# A nanobody against a B30.2/SPRY domain

The surface this nanobody covers is made mostly of loops, with hydrophobic side chains lying among serines, glycines and exposed arginines. It belongs to a B30.2/SPRY domain-containing protein from Episquamata, and the sequence may represent just one domain. Nothing here is measured: all structures and effects on binding are a model's predictions.

Target sequence: FSSLSSSAPTENITLDPDTAHPRLILSEDRKSVRQGEVRQDLPDNPERFDTQTYVLGCEGFTSGRHFWEVTVGSERGWWVGVARKSVKRKGVFSSGPMEGIWVFGKRGGLIRLFSPQVLLPLKRIRVALNYEGGRVSFYDADTAALLRAFPAASFSGETLQPFFYVSAKGHLALSEGRDRQGSRFAAEYASLCHLS

Starting nanobody: QVQLVESGGGLVQAGGSLRLSCAASGFTGLITQGAWYRQAPGKQRELVAAILEDGYTSYADFVKGRFTISRGNAKNTVYLQMNSLSVEDTAVYYCATGIVDGKGNYHVYWGQGTQVTVSS

This is the structural model for those sequences.
Amino acid sequence: FSSLSSSAPTENITLDPDTAHPRLILSEDRKSVRQGEVRQDLPDNPERFDTQTYVLGCEGFTSGRHFWEVTVGSERGWWVGVARKSVKRKGVFSSGPMEGIWVFGKRGGLIRLFSPQVLLPLKRIRVALNYEGGRVSFYDADTAALLRAFPAASFSGETLQPFFYVSAKGHLALSEGRDRQGSRFAAEYASLCHLS
Amino acid sequence: QVQLVESGGGLVQAGGSLRLSCAASGFTGLITQGAWYRQAPGKQRELVAAILEDGYTSYADFVKGRFTISRGNAKNTVYLQMNSLSVEDTAVYYCATGIVDGKGNYHVYWGQGTQVTVSS
């Protein structure tokens, strides 16, 4: 049966503003993102996605098992998942394991990606990373239903970061992390990206 | 201008096979998703199969392992191999393709459709 326990620790993911596509608007606490109508006047630094509306989380993983939860909008496109730190940043490129990207979600408009067993709109997605096992899995955080699981991959030697896509008029928000006792992390942990 | 051209439809006896092809041309950017839909007379258009840019495939429950969606090496052609066809599969089959343009905007394009008729 499922090994996902409600008591399992979850990461306190924050969004990295230096990676965000210029149309993405991040909240002040870096816990939510939406796509605006116009490009912001932001630096074209090497780590910024300049064409596709992607953003990374600050946290980098090189070992262990990690979980985090994302609240998603029901009408628009969104992806949640992980990417290698080495992922391409510039131009238009495919989004799959060969490119160092493991995601679940939808681009909007054309194709419903969800299992027929998901009868209600998805609200919270749990992303599960097993670094040594090479596994990325996605669950409905409310029902524990498995939504997608990738075949095992090798992550050895790579840093993995949370990865997000938001379509035009789309929105998503990260849940607060929890320790083993279920206590929420302090706010100062939420800003670690700029300290490291 | 983007064009999607379906081919491979036609008349086939029940139990037979057909392979549909959909070729995309006239686009700039990245083909991301491919899909086949179908519409029988008097019915709503319904998803048959989809293939995502990472190679993940999804099928409607009525397919029951009889159809396989795939993509050519250049990714501009999407195929639907249809085996063990029955009269219930008679419909116009439409291909659909998602494309991200050079500015990062996502668009969906549809073909004109190809008729599949399964005789008993």
């Amino acid at each position: 049966f499922s090994s996902l326990s409600s008591s399992a620790p979850t990461e306190n993911i924050t969004l990295d503003p230096d990676t965000a596509h210029p149309r993405l608007i991040l909240s002040e606490d870096r816990k939510s993102v939406r796509q605006g109508e116009v490009r912001q006047d932001l630096p074209d630094n090497p780590e910024r996605f300049d064409t596709q509306t992607y953003v990374l989380g600050c946290e980098g993983f090189t070992s262990g098992r990690h979980f985090w939860e994302v609240t998603v909008g029901s009408e628009r496109g969104w992806w949640v998942g992980v990417a290698r730190k080495s992922v391409k940043r510039k131009g238009v490129f495919s989004s799959g394991p060969m490119e160092g990207i493991w995601v679940f979600g939808k681009r909007g408009g054309l194709i419903r990606l969800f299992s027929p067993q998901v009868l209600l709109p998805l609200k919270r997605i749990r992303v599960a990373l097993n670094y040594e096992g090479g596994r990325v899995s996605f669950y409905d955080a409310d029902t524990a239903a498995l939504l997608r699981a990738f075949p095992a991959a090798s992550f050895s030697g790579e840093t993995l970061q949370p990865f997000f896509y938001v379509s035009a008029k789309g929105h998503l928000a990260l849940s607060e992390g929890r320790d083993r006792q279920g206590s929420r992390f302090a706010a100062e942990y939420a800003s670690l990206c700029h300290l490291s | 201008q983007v064009q999607l051209v379906e081919s491979g439809g036609g008349l086939v006896q029940a139990g037979g096979s057909l392979r549909l092809s959909c070729a995309a041309s006239g686009f700039t950017g990245l083909i991301t998703q491919g899909a086949w839909y179908r519409q029988a007379p008097g019915k709503q258009r319904e998803l048959v199969a989809a293939i995502l840019e990472d190679g993940y495939t999804s099928y409607a429950d009525f397919v029951k392992g009889r159809f396989t969606i795939s993509r050519g090496n250049a990714k501009n052609t999407v195929y639907l191999q249809m085996n063990s066809l029955s009269v219930e599969d008679t419909a116009v089959y439409y291909c659909a393709t998602g494309i991200v343009d050079g500015k990062g905007n996502y668009h969906v394009y549809w073909g004109q459709g190809t008729q599949v008729t399964v005789s008993s």

Numbering runs sequentially along each chain, not by an antibody scheme. Each candidate is built on the best design so far, and residues are the binder's unless assigned to the target.

## The CDR1 and CDR2 contacts

Candidate 1 has glutamine in place of Leu30 and tryptophan in place of Asp101, a pairing predicted to be highly unfavorable. Leu30, in CDR1, rests against the target's Val92, Phe93 and Ser94, while Asp101, in CDR3, grazes that same valine. The variant cannot be placed reliably. A polar amide may suit this largely hydrophobic patch poorly, or the tryptophan may crowd it.

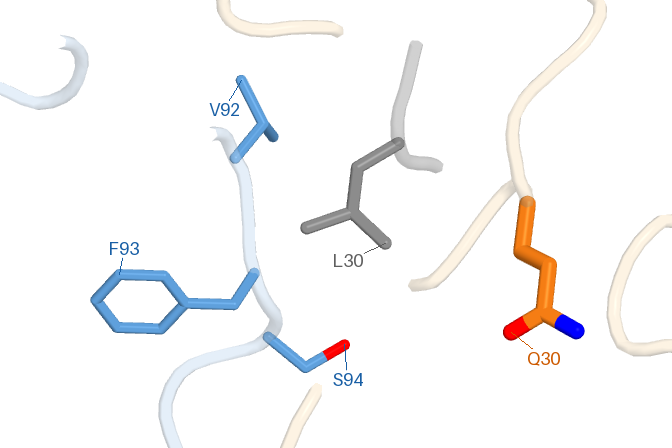
Glutamine (orange) in place of Leu30 (gray), overlaid on the earlier pose beside target Val92, Phe93 and Ser94 (blue). In every panel, a dashed line is a polar contact in that particular model; the text follows the consensus of the predictions, so the two can differ.

Candidate 2, with phenylalanine in place of Gln33 and valine in place of Asp54, is a far poorer predicted binder than the best design so far. Gln33 only brushes target Arg107 and Ile111, but Asp54, in CDR2, forms a salt bridge with target Arg148. No dependable complex emerges, plausibly because valine cannot supply that charge.

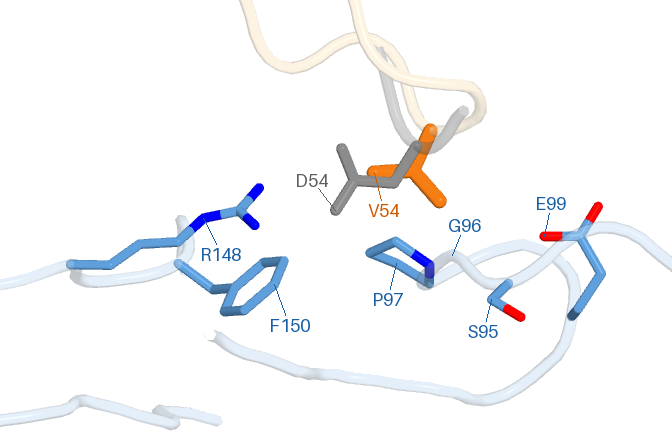
Valine in place of Asp54, overlaid on the earlier pose near target Pro97, Arg148 and Phe150.

Given valine in place of Leu30 and aspartate in place of Glu53, the model expects greatly diminished binding from candidate 3. Glu53 lies against target Trp79, hydrogen-bonds to target Ser95, including its backbone, and pairs with target Arg107. Both substitutions preserve chemistry but shorten the side chain, so reach may matter, although the new arrangement is too uncertain to inspect.

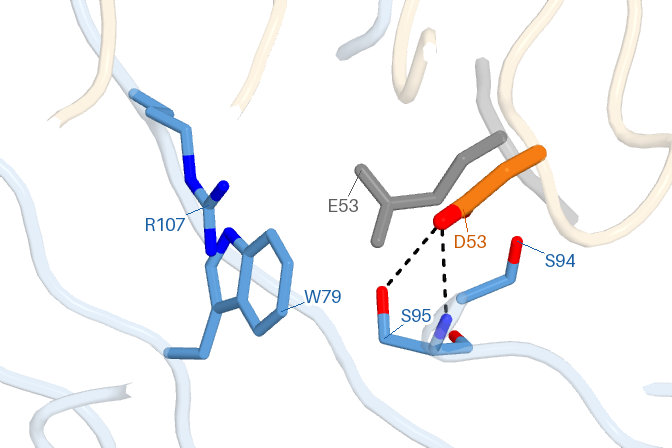
Aspartate in place of Glu53, with target Trp79, Ser95 and Arg107.

## The rim and the target's Val92 loop

Candidate 4, with serine in place of Gly34 and glycine in place of Lys103, is predicted to perform better against the target than the best design so far. Ser34 lightly meets target Ile111, where glycine had no stable contact, and Ser58 gains a hydrogen bond to the backbone of target Phe114. Position 103 still skims target Arg23 and Thr51, so removing a positive charge there may ease repulsion. Both substitutions carry forward, with their separate effects unknown.

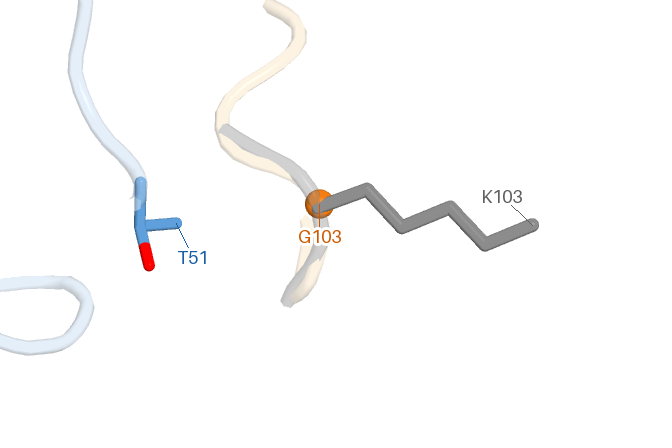
Glycine in place of Lys103, beside target Thr51.

Candidate 5 combines serine in place of Leu30 with glutamine in place of both Thr32 and Val100, and the computed effect is strongly unfavorable. Leu30 and Val100 both lean on target Val92, and Thr32 on target Arg107. The model finds no convincing fit, perhaps because polar side chains replace the hydrophobic cover around that valine.

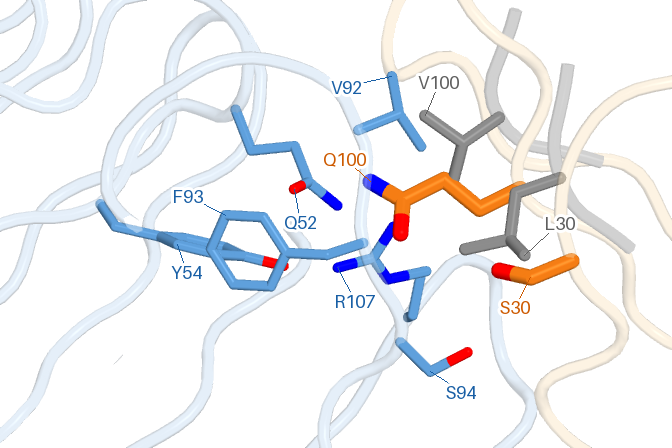
Glutamine in place of Val100 and serine in place of Leu30, with target Val92, Phe93 and Arg107.

In candidate 6, isoleucine in place of Leu30, aspartate in place of Glu53 and asparagine in place of Asp101 make a poorer predicted binder than the best design so far. Ile30 and Asn101 keep their predecessors' contacts. Asp53 retains only the hydrogen bond to the backbone of target Ser95, losing target Trp79 and the salt bridge to target Arg107. That loss probably outweighs new packing by Asp54 on target Gly96 and Tyr106 on target Gly108.

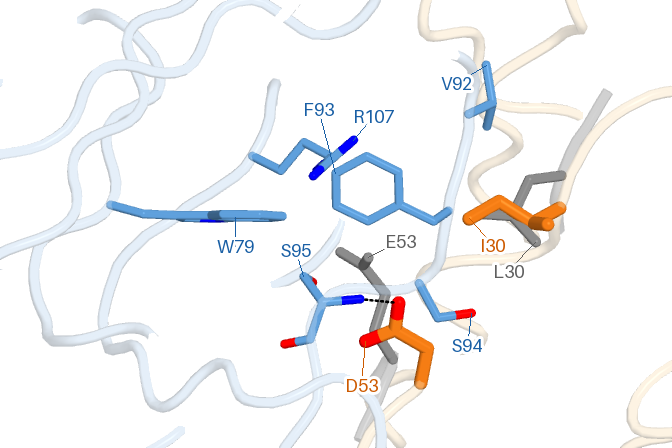
Aspartate in place of Glu53 and isoleucine in place of Leu30, with target Trp79, Val92, Ser95 and Arg107.

With asparagine in place of Gly104 and glutamate in place of Asn105, candidate 7 is expected to bind much more weakly. These CDR3 positions are peripheral, Gly104 near target Thr51 and Val92, and Asn105 near target Arg23. Such light contacts do not explain why the variant lacks a reliable placement; the loop may need glycine's backbone freedom.

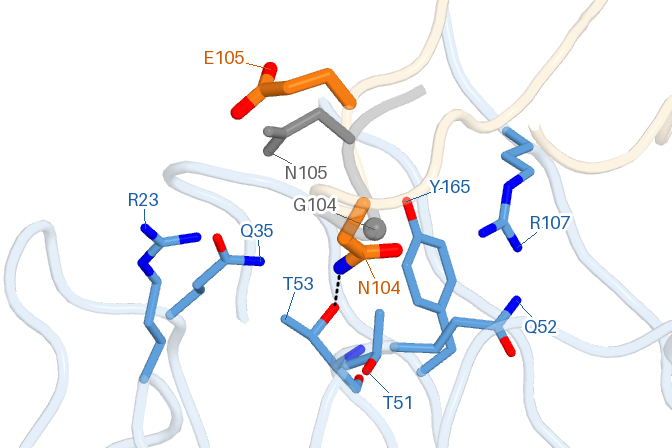
Asparagine in place of Gly104 and glutamate in place of Asn105, with target Arg23, Thr51 and Tyr165.

Candidate 8 carries valine in place of Leu30, methionine in place of Tyr59 and arginine in place of Tyr106, and fares far worse in the model than the best design so far. Its binding geometry is unresolved. Tyr59 only grazes target Phe114, but Tyr106 lies on target Arg107, where another arginine could be repelled. Valine also offers the target's Val92 loop less surface than leucine.

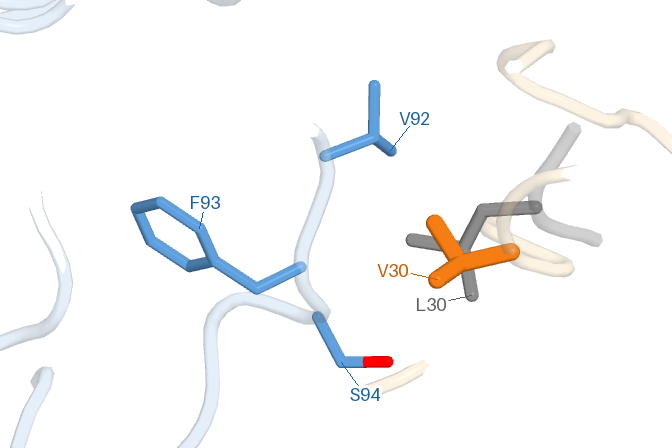
Valine in place of Leu30, with target Val92, Phe93 and Ser94.

## The CDR2 flank and the hydrophobic contacts

For candidate 9, alanine in place of Leu52 and methionine in place of Ala96 are predicted to be very unfavorable. Leu52 sits against target Leu113, whereas Ala96 has no consistent target contact. Without a trustworthy structure, lost hydrophobic packing and crowding within the nanobody both remain possible causes.

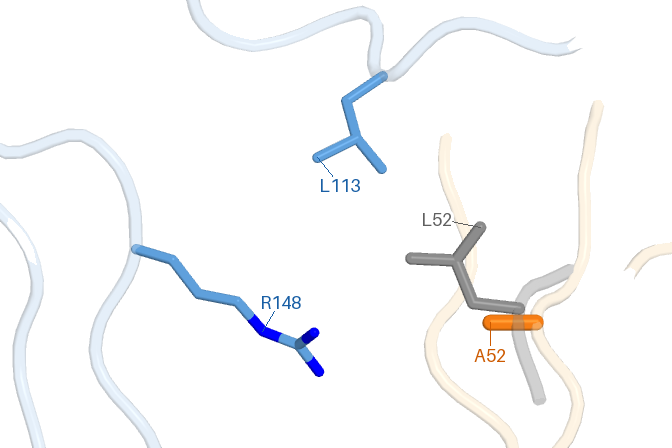
Alanine in place of Leu52, overlaid on the earlier pose near target Leu113 and Arg148.

Relative to the best design so far, isoleucine in place of Leu30 and tyrosine in place of Gly102 make candidate 10 a poorer modelled binder. Tyr102 packs against target Val92, which glycine hardly reached. However, Ile30 keeps target Val92 and Phe93 without reaching target Ser94, and Ser58 loses its hydrogen bond to target Phe114. The added ring apparently does not compensate.

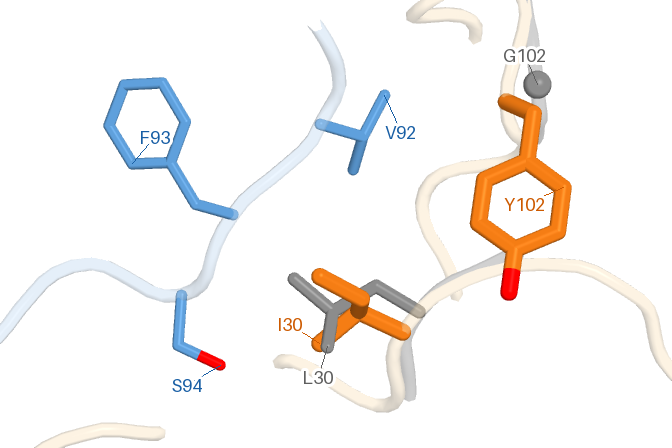
Isoleucine in place of Leu30 and tyrosine in place of Gly102, with target Val92, Phe93 and Ser94.

Given serine in place of Tyr56 and leucine in place of Val108, the model expects sharply reduced binding for candidate 11. Tyr56 rests on target Arg148, and Val108 skirts target Gly109 and Leu110. The variant has no clear docking position. Serine probably cannot replace an aromatic ring against arginine, though the larger leucine may also interfere.

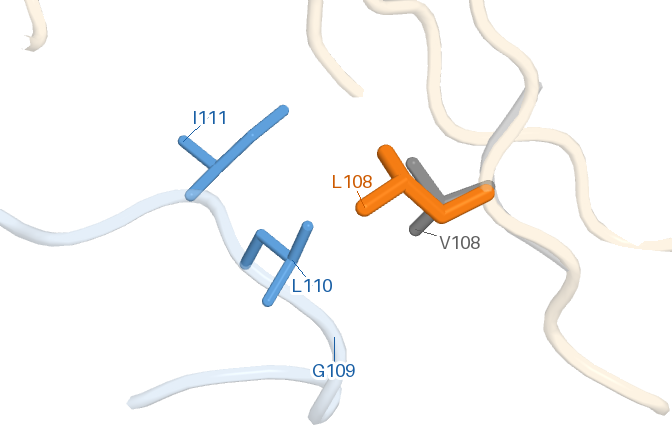
Leucine in place of Val108, overlaid on the earlier pose near target Gly109, Leu110 and Ile111.

Candidate 12 has tryptophan in place of Leu30, histidine in place of Leu52 and valine in place of Tyr59, and its predicted performance falls far below the best design so far. The substitutions alter residues facing the target's Val92 loop, Leu113 and, more loosely, Phe114. No credible complex results, possibly because rigid rings fit poorly where the leucines sat.

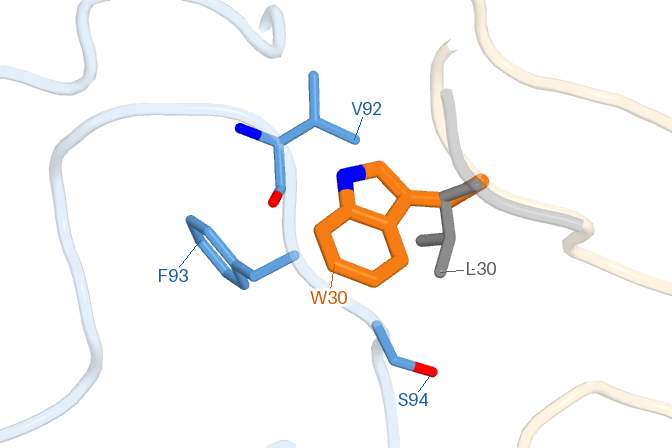
Tryptophan in place of Leu30, overlaid on the earlier pose beside target Val92, Phe93 and Ser94.

## Around the target's Arg148 and Val92

Valine in place of Asp54 and glutamate in place of Val100, in candidate 13, are computed to be highly unfavorable. The first removes the acid paired with target Arg148, and the second puts an acid where the binder meets hydrophobic target Val92. Net charge is unchanged, yet the model cannot settle on a pose, suggesting that the location of charge matters.

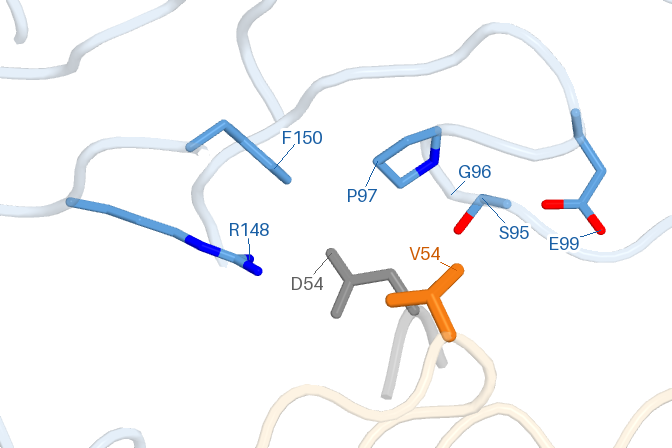
Valine in place of Asp54, overlaid on the earlier pose near target Gly96, Pro97 and Arg148.

Arginine in place of Leu30 and tryptophan in place of Val100 make candidate 14 a much poorer predicted binder than the best design so far. Both aliphatic partners of target Val92 become bulkier, and one becomes charged. Crowding is a reasonable inference, although the new contacts cannot be established.

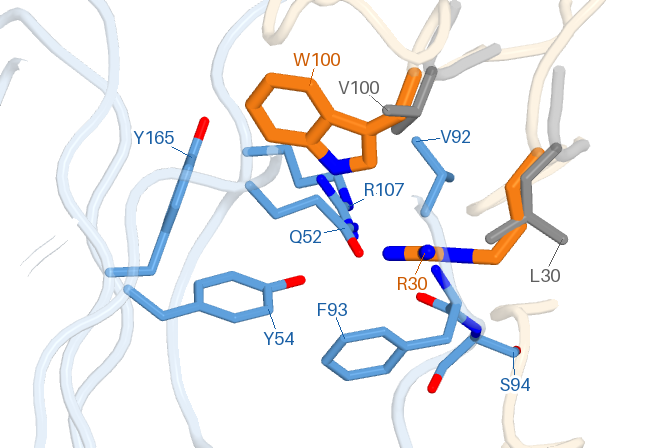
Tryptophan in place of Val100 and arginine in place of Leu30, overlaid on the earlier pose near target Val92, Phe93 and Arg107.

With tyrosine in place of both Ala50 and Asp54, candidate 15 has greatly diminished expected binding. Ala50 just reaches target Ile111 and may have little room for a ring, while Tyr54 cannot reproduce the salt bridge to target Arg148. The nanobody's position on the target is again uncertain.

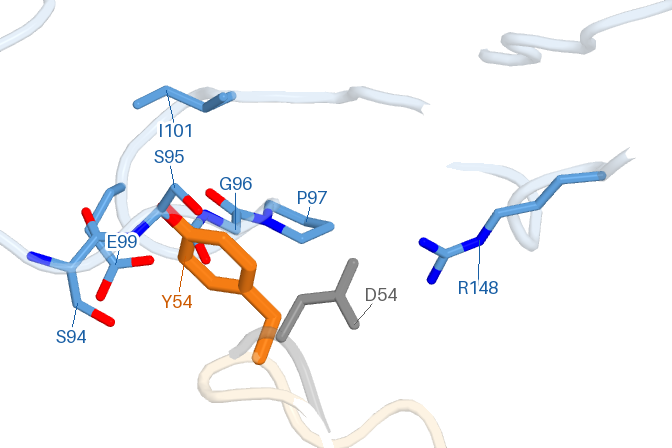
Tyrosine in place of Asp54, overlaid on the earlier pose near target Gly96, Pro97 and Arg148.

## The target's stretch from Arg107 to Phe114

Candidate 16, with valine in place of Leu30 and isoleucine in place of both Ser58 and Val100, is predicted to perform worse than the best design so far. Val30 loses target Phe93. Ile58 gives up the hydrogen bond to target Phe114 but packs against it and target Leu113, while Ile100 keeps target Val92 and adds target Arg107. The lost contacts seem to outweigh the gains, though no single substitution can be blamed.

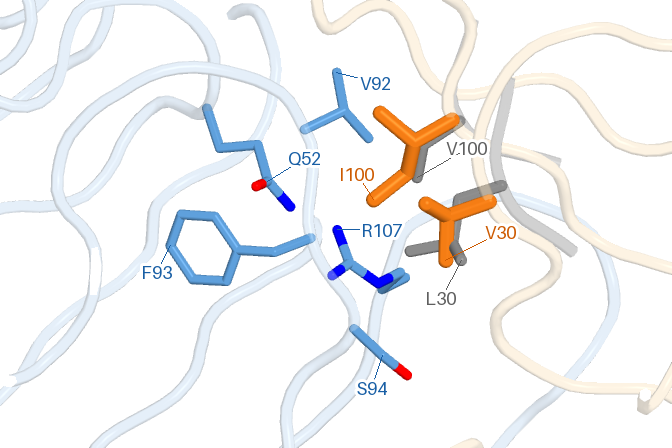
Valine in place of Leu30 and isoleucine in place of Val100, with target Val92, Phe93 and Arg107.

Candidate 17 brings aspartate in place of Gln33, leucine in place of Gly103 and glutamate in place of Tyr106, a combination predicted to be favorable. Where tyrosine lay on target Arg107, Glu106 forms a salt bridge, and it also packs against and hydrogen-bonds to target Tyr165. Asp33 trades packing on target Ile111 for glancing contact with target Arg107 and Leu110, and Leu103 brushes target Thr51. Added negative charge near the arginine may explain the gain. All three substitutions carry forward.

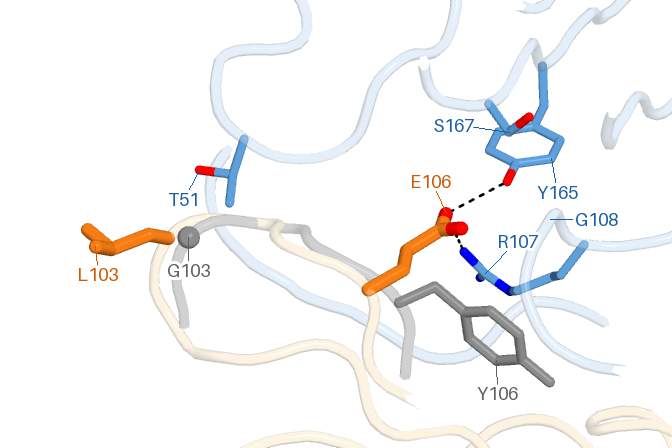
Glutamate in place of Tyr106 and leucine in place of Gly103, with target Thr51, Arg107 and Tyr165.

In candidate 18, isoleucine in place of Ser58 and tyrosine in place of Glu106 make a better predicted binder than the best design so far. Ser58 has no stable contact in candidate 17, whereas Ile58 lightly meets target Ile111 and Leu113. Tyr106 gives up the salt bridge and target Tyr165 to lie against target Arg107 and Gly108. Elsewhere, Asp33 settles on target Ile111, Ala35 meets target Leu110, and framework Tyr37 hydrogen-bonds to that leucine's backbone, while Val108 loses its packing on target Gly109. Closer seating along this stretch may be the benefit, and both substitutions are kept.

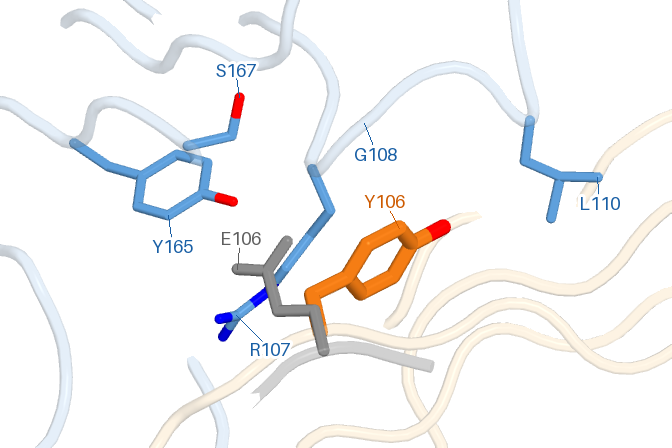
Tyrosine in place of Glu106, with target Arg107, Gly108, Leu110 and Tyr165.

## The whole interface

Candidate 18 is the best design overall, with a confidently modelled interface and far better predicted binding than the start. It differs from the start by Asp33, Ser34, Ile58 and Leu103.

Final nanobody: QVQLVESGGGLVQAGGSLRLSCAASGFTGLITDSAWYRQAPGKQRELVAAILEDGYTIYADFVKGRFTISRGNAKNTVYLQMNSLSVEDTAVYYCATGIVDGLGNYHVYWGQGTQVTVSS

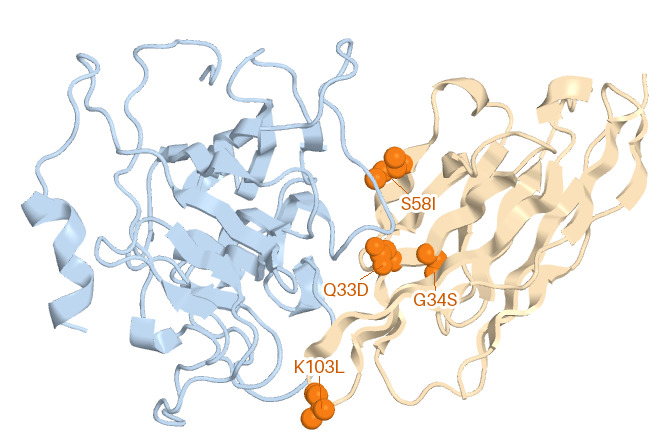
The final complex, with the target pale blue, the binder pale orange and side chains that differ from the start as orange spheres.

The predictions favor medium-sized aliphatic residues around the target's Val92, specifically Leu30 and Val100. They also favor acids placed against the target's arginines: Glu53, long enough to reach target Arg107 while bonding to target Ser95, and Asp54 at target Arg148. Tyr106 and Tyr56 pack against those respective arginines, although glutamate is also accommodated at 106. Along target Leu110 and Ile111, the preferred design uses compact side chains at 33, 35, 50 and 108, plus a hydrogen bond from Tyr37.

Because substitutions always come in combination, the cautions are inferences. The predictions disfavor designs that put polar or bulky residues at 30 or 100, shorten Glu53, remove the charge at 54, replace Leu52, Tyr56 or Gly104, or bring positive charge toward target Arg107.